Interviewer: The target is a regulator protein from Actinomycetes, and the site is a mostly helical surface that takes in its C-terminal tail. The binder is a nanobody, numbered sequentially along its chain.

Target: MPPWEIPSDQLPPVAAVQKLLRALADPVRLEMVRRLAADPAGEAPCSDLYEGLNKSTATHHFKILVEAGAFRPVMVGPSRGHRLRRDALQEAAPGLLDALMGALARQD

Starting nanobody: QLQLVESGGGLVQAGGSMRLSCAASGTINYMIVGWHRQAPGKQRELVAKIFTGYTHSDDSVKGRFTISRDNTKNTVYLQMNSLKVEDTAVYYCAAQPNILTPSNYWGQGTQVTVSS

A model of the two together, with the target as the first chain:
């Protein structure tokens, strides 16, 4: 296995709802989630997620989202990236992702 | 820089229908795209927004206007049915690339005039 990707049986479980909500409440992390949700496969290379952040700051946010069980590291073609763990999120917190994405489509 | 070009506006009788198009010069598939309108002497107001398959419409147009997109053409549409004189305005396309910055890309607008 490449050192970037984590085997499925070693991924953190989706966190309890309070920790999951704290991971999602940060504006940078919420935008990272939105950006992945926009892709049909739920993936983006890390470079699409930086959005003007330096790499150490972005890595901090990725780590929080991976540890909360929202993201998994994956390879996107030749590049390091992340995938939104849609099915795991739906099982642990039914409807949460859809509600958040729908709310973002509505707000000014 | 991303460019947005609106088309499809014109003169229509009340009760009629019209479809506006917003063609983008590049990919907008990850952006929040919307239509706004500005009637003479009024502030620009939101009409409808789309992000992926999620849509929202202002209450004044709900049930009459439908926003949709074709990502293969980098185009967003506004289908306007049951038009009223009150819908007369310049209609603008706006694309928000992310939620962290306040700026949209804006089109130049297309005039819609609804006559009685």
């Amino acid at each position: 296995m490449p050192p970037w990707e984590i085997p499925s049986d070693q991924l953190p479980p989706v966190a309890a709802v309070q920790k999951l909500l704290r991971a999602l409440a940060d504006p940078v992390r919420l935008e990272m989630v939105r950006r992945l949700a926009a892709d049909p496969a739920g993936e983006a290379p890390c470079s699409d997620l930086y959005e003007g952040l330096n790499k150490s700051t972005a890595t901090h946010h990725f780590k929080i989202l991976v540890e909360a069980g929202a993201f998994r590291p994956v390879m996107v073609g030749p590049s390091r990236g992340h995938r939104l763990r849609r099915d795991a999120l739906q099982e642990a917190a039914p409807g949460l992702l859809d509600a958040l994405m729908g709310a973002l489509a509505r707000q000014d | 820089q991303l460019q947005l070009v609106e088309s499809g506006g014109g003169l229509v009788q009340a009760g009629g229908s019209m479809r506006l198009s917003c063609a983008a010069s590049g990919t907008i598939n990850y952006m929040i795209v919307g239509w706004h309108r500005q009637a003479p002497g009024k502030q620009r107001e939101l009409v409808a927004k789309i992000f992926t398959g999620y849509t929202h419409s202002d209450d004044s147009v709900k049930g009459r206007f439908t926003i949709s997109r074709d990502n293969t053409k980098n185009t967003v549409y506004l289908q306007m049915n049951s038009l009223k004189v009150e819908d007369t305005a310049v209609y603008y396309c706006a694309a928000q690339p992310n939620i962290l910055t306040p700026s949209n890309y804006w089109g130049q607008g297309t005039q819609v005039t609804v006559s009685s």

What kind of evidence is there?

Designer: All structures and binding effects here are computed, and none is measured at the bench.

Interviewer: What does N98S, in CDR3, do?

Designer: Predicted binding is improved, and this mutant becomes the current lead. Asparagine rests against target Glu31 and hydrogen-bonds to Glu51, whereas serine hydrogen-bonds to both. A small hydroxyl may fit better between these acids. Binder Ile32 also gains contact with target Arg34.

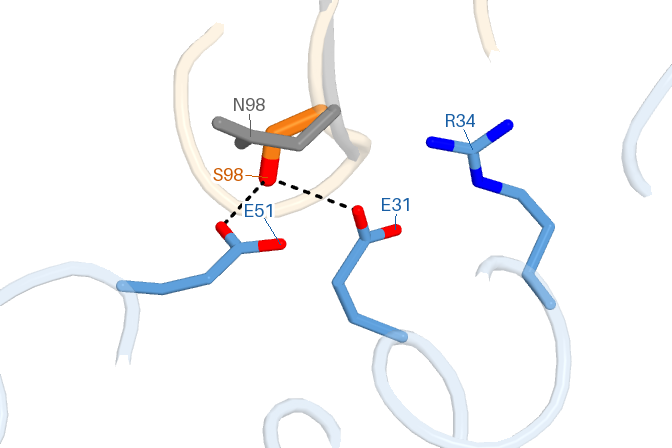
N98S beside target Glu31, Arg34 and Glu51, with the old side chain gray, the new one orange and target residues blue. Only one of the repeated predictions is pictured each time, with dashes for its possible hydrogen bonds; the text counts only contacts that most of the models share.

Interviewer: And N29K, in CDR1?

Designer: It improves predicted binding and is kept. Asparagine only grazes target Ala38, while the longer, positive lysine lies against Asp39 and forms a salt bridge. Binder Tyr30 also gains a hydrogen bond to target Asp48, so the benefit may extend beyond the charge pair.

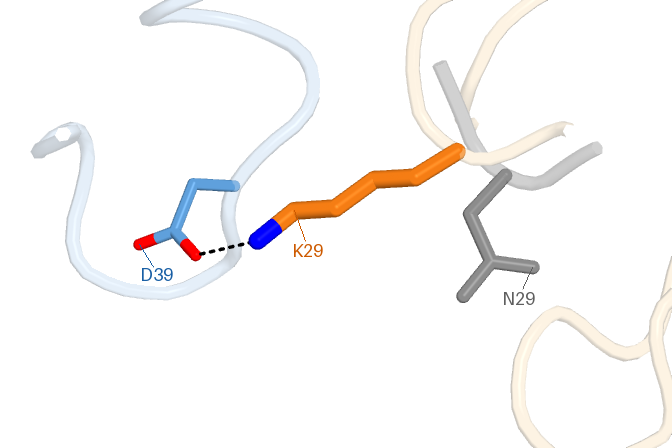
N29K with target Asp39.

Interviewer: What about Y54K, in CDR2?

Designer: Predicted binding is reduced, so tyrosine stays. It hydrogen-bonds to target Asp98 and covers Met101. Lysine makes a salt bridge with Asp98 but gives up Met101, and binder Lys29 loses its own bridge. The new charge pair apparently cannot cover those losses.

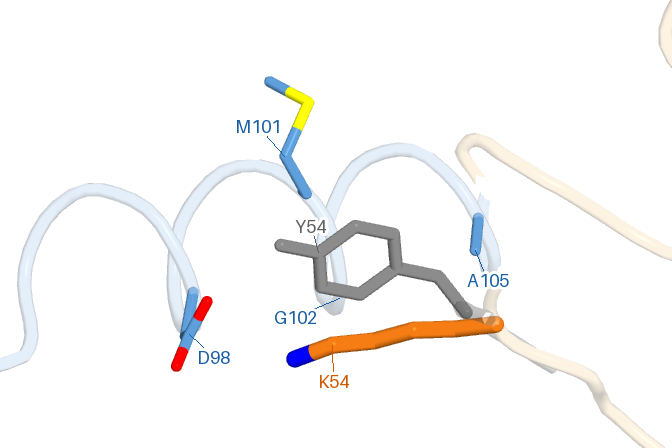
Y54K with target Asp98, Met101, Gly102 and Ala105.

Interviewer: Suppose H56Y and S57Y come together in CDR2?

Designer: The pair reduces predicted binding and is dropped. Tyr56 leans on target Arg106 as histidine does, and position 57 makes no lasting contact either way. Elsewhere, binder Ser98 loses target Glu51 and binder Ile99 loses target Leu104. Neither edit can be blamed alone.

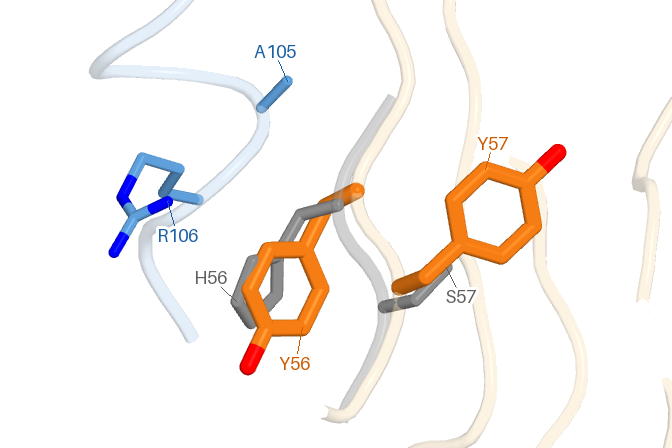
H56Y and S57Y with target Ala105 and Arg106.

Interviewer: How does L100S fare, in CDR3?

Designer: Predicted binding is reduced, and leucine is retained. It spreads across target Pro27, Val28 and Glu31, while serine holds no stable contact. This partly nonpolar patch seems to need a larger, greasier side chain.

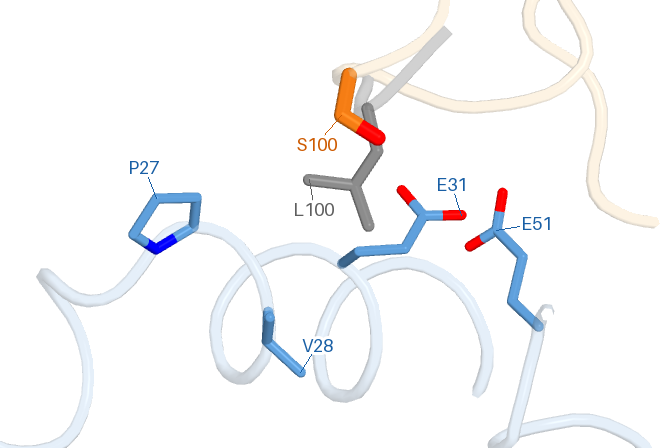
L100S with target Pro27, Val28, Glu31 and Glu51.

Interviewer: And next door, I99Q?

Designer: This mutant has reduced predicted binding and is set aside. Isoleucine nestles against target Leu30, Glu31 and Leu104. Glutamine keeps the backbone hydrogen bond to Glu31, but leans on Arg34 and bonds to the backbone of Leu104. A polar link is probably a poor trade for hydrophobic packing here.

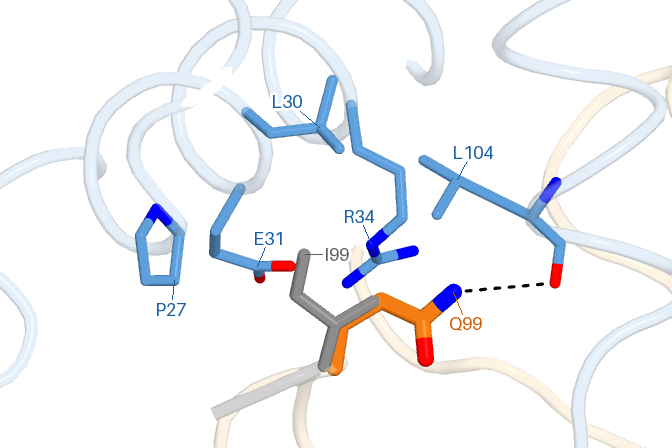
I99Q with target Pro27, Leu30, Glu31, Arg34 and Leu104.

Interviewer: What comes of T55S, in CDR2?

Designer: Predicted binding is essentially unchanged, so the current lead keeps threonine. Both residues merely brush target Ala105. The hydrogen bond from binder Ser98 to target Glu51 disappears without evident cost, suggesting it is dispensable.

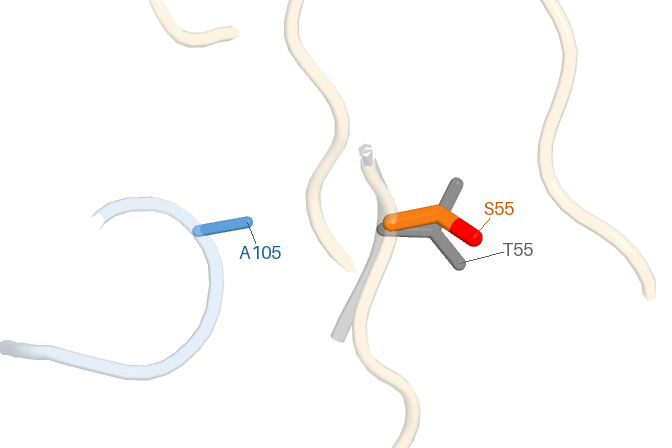
T55S with target Ala105.

Interviewer: What about H56Q?

Designer: It reduces predicted binding, and histidine stays. The ring lies against target Arg106, whereas glutamine only skims Ala105 and Arg106. Binder Ile99 also loses target Leu104. Lost packing may explain the result, though the earlier Tyr56 mutant keeps the arginine contact and still falls behind.

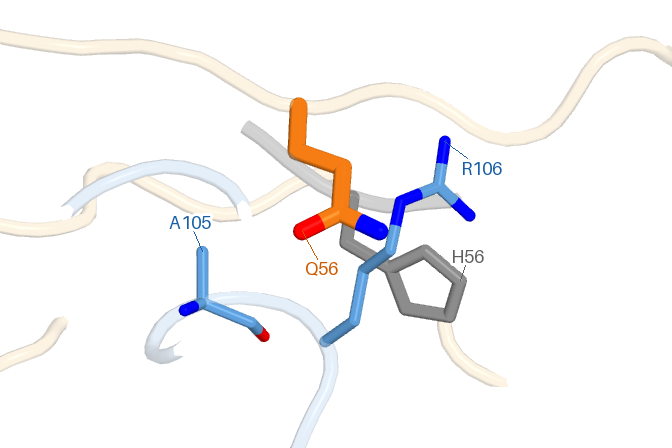
H56Q with target Ala105 and Arg106.

Interviewer: Back in CDR3, what does S98R do?

Designer: Predicted binding is sharply reduced, so serine remains. In the current lead it sits against target Glu31 and bonds to Glu51. Arginine might seem suited to those acids, but the mutant has no reliably predicted placement. Crowding is plausible, since the smallest residue tried here does best.

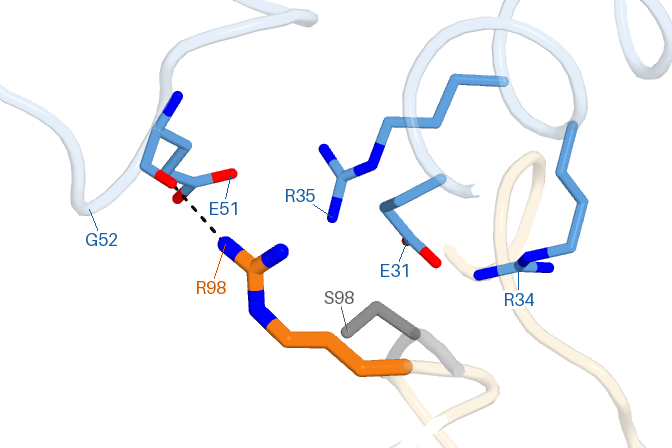
S98R with target Glu31, Arg34, Arg35, Glu51 and Gly52.

Interviewer: And Y30R, in CDR1?

Designer: It greatly reduces predicted binding and is discarded. Tyrosine lies across target Arg35, Ala38 and Asp48, hydrogen-bonding to Asp48 and, through its backbone, to Arg34. How the mutant docks is uncertain, so repulsion from the target's arginines is only a guess.

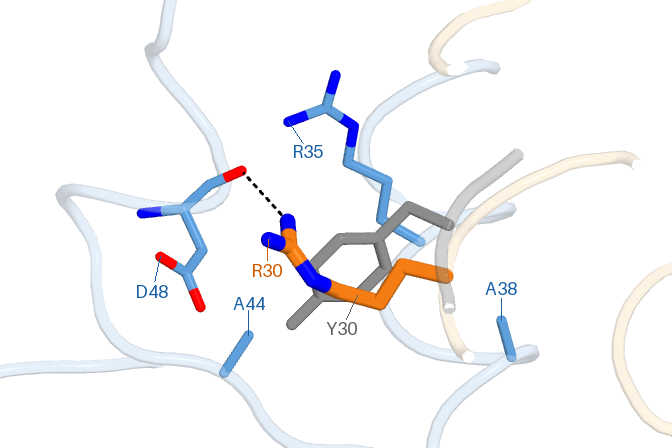
Y30R with target Arg35, Ala38, Ala44 and Asp48.

Interviewer: What happens with M31H in CDR1 plus N104K in CDR3?

Designer: Predicted binding is improved, and both join the current lead. Binder position 31 just grazes target Arg34 before and after, and position 104 has no lasting target contact. The contacts explain neither the gain nor which edit supplies it.

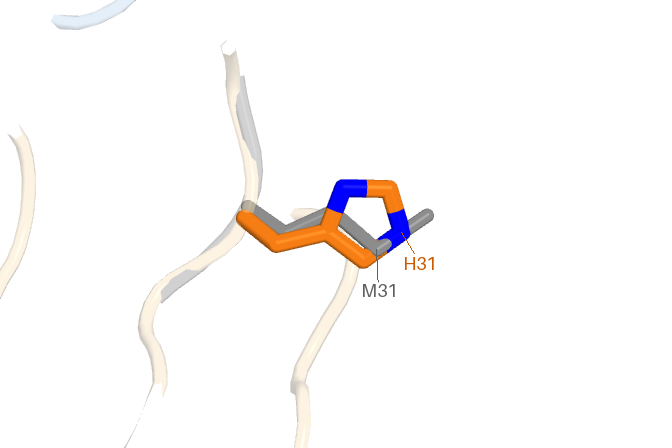
M31H, with no target residue near enough to draw.

Interviewer: How about T52A, in CDR2?

Designer: That edit improves predicted binding and carries forward. Both residues rest on target Ala38, so the contacts show no clear cause. Perhaps a plain methyl group suits this nonpolar spot better than a branched, polar side chain.

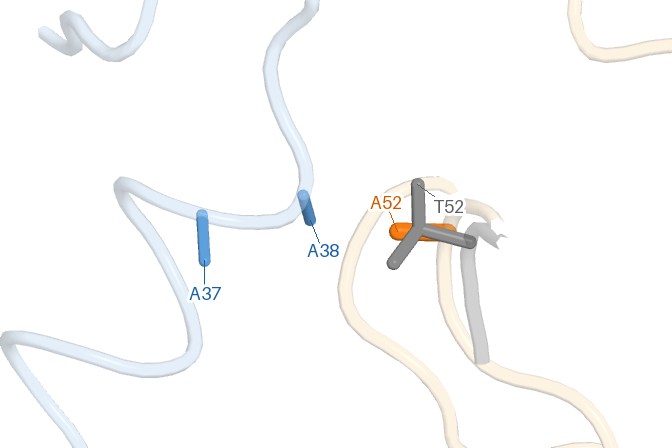
T52A with target Ala37 and Ala38.

Interviewer: What does I99P do in CDR3?

Designer: With proline, predicted binding is reduced, so isoleucine stays. Proline meets target Arg34 instead of Leu30 and Glu31. Lacking an amide hydrogen, it also cannot donate the backbone bond to Glu31. Glutamine keeps that bond and still does worse than isoleucine, which suggests the packing matters in itself.

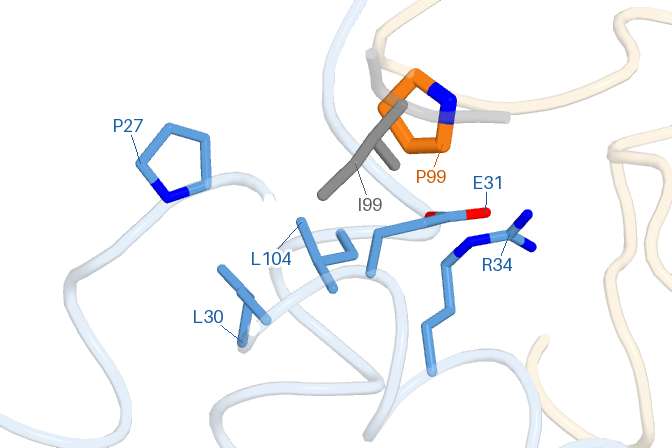
I99P with target Pro27, Leu30, Glu31, Arg34 and Leu104.

Interviewer: And A52D with Y54H, in CDR2?

Designer: Predicted binding is greatly reduced, and neither is kept. Asp52 stays on target Ala38 and adds a salt bridge to Arg34. His54 keeps target Met101 but loses tyrosine's hydrogen bond and packing with Asp98. That loss or the cost of burying a charge could be responsible, but the edits cannot be separated.

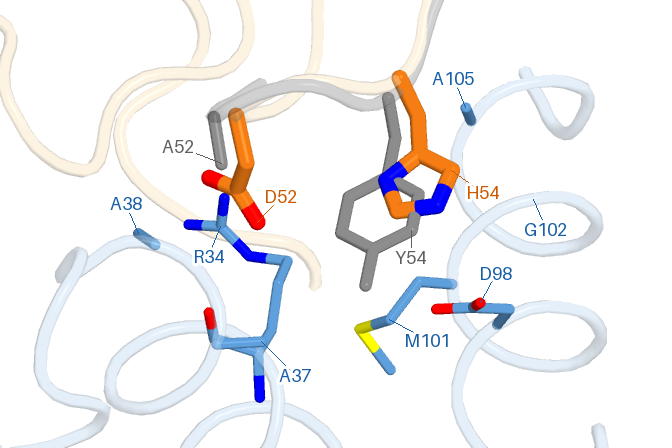
A52D and Y54H with target residues including Arg34, Ala38, Asp98 and Met101.

Interviewer: What about Y30G, in CDR1?

Designer: It reduces predicted binding by a wide margin, so tyrosine remains. Glycine preserves the backbone bond to target Arg34 but loses the contacts with Arg35, Ala38 and Asp48. Together with Y30R, this points to the tyrosine side chain as an anchor.

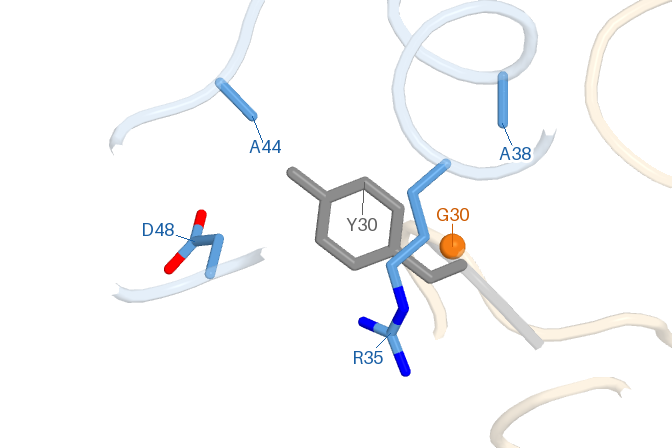
Y30G with target Arg35, Ala38, Ala44 and Asp48.

Interviewer: And P97A, in CDR3?

Designer: Predicted binding is about unchanged, and proline stays. Either residue hydrogen-bonds to target Arg35 through its backbone, which probably explains the tolerance.

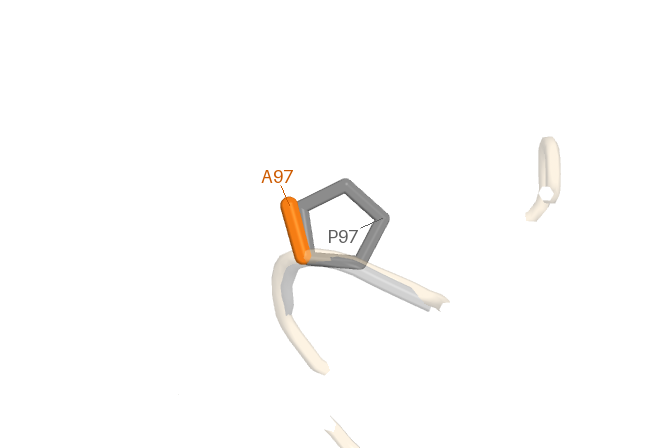
P97A, with no target residue near enough to draw.

Interviewer: Which design is best overall?

Designer: The one carrying N29K, M31H, T52A, N98S and N104K, whose predicted binding is greatly improved over the start, with a confidently modelled interface.

Final nanobody: QLQLVESGGGLVQAGGSMRLSCAASGTIKYHIVGWHRQAPGKQRELVAKIFAGYTHSDDSVKGRFTISRDNTKNTVYLQMNSLKVEDTAVYYCAAQPSILTPSKYWGQGTQVTVSS

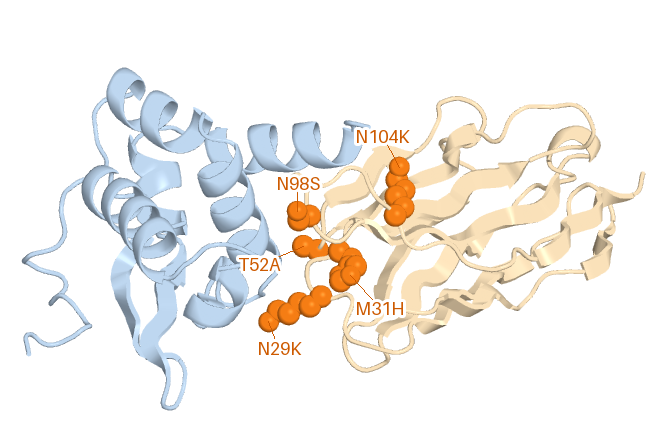
The final complex, with the target pale blue, the binder pale orange and side chains that differ from the start as orange spheres.

Interviewer: What does this target want from a binder?

Designer: The predictions favor tyrosines that both pack and hydrogen-bond: binder Tyr30 at target Arg35 and Asp48, and binder Tyr54 at target Asp98 and Met101. They favor hydrophobic Ile99 and Leu100 against the target helix spanning Pro27 to Glu31, Lys29 opposite target Asp39, His56 against target Arg106, and small, uncharged residues at binder positions 52 and 98. Binder Phe51 on target Met101 and Ala105, and binder Lys49 paired with target Asp108, also belong to the interface, though no mutant tests them.

The predictions argue against stripping or making polar the hydrophobic CDR3 contacts, replacing Tyr30, or putting arginine at position 98. A new salt bridge does not appear to pay when existing packing or hydrogen bonds are given up at Tyr54.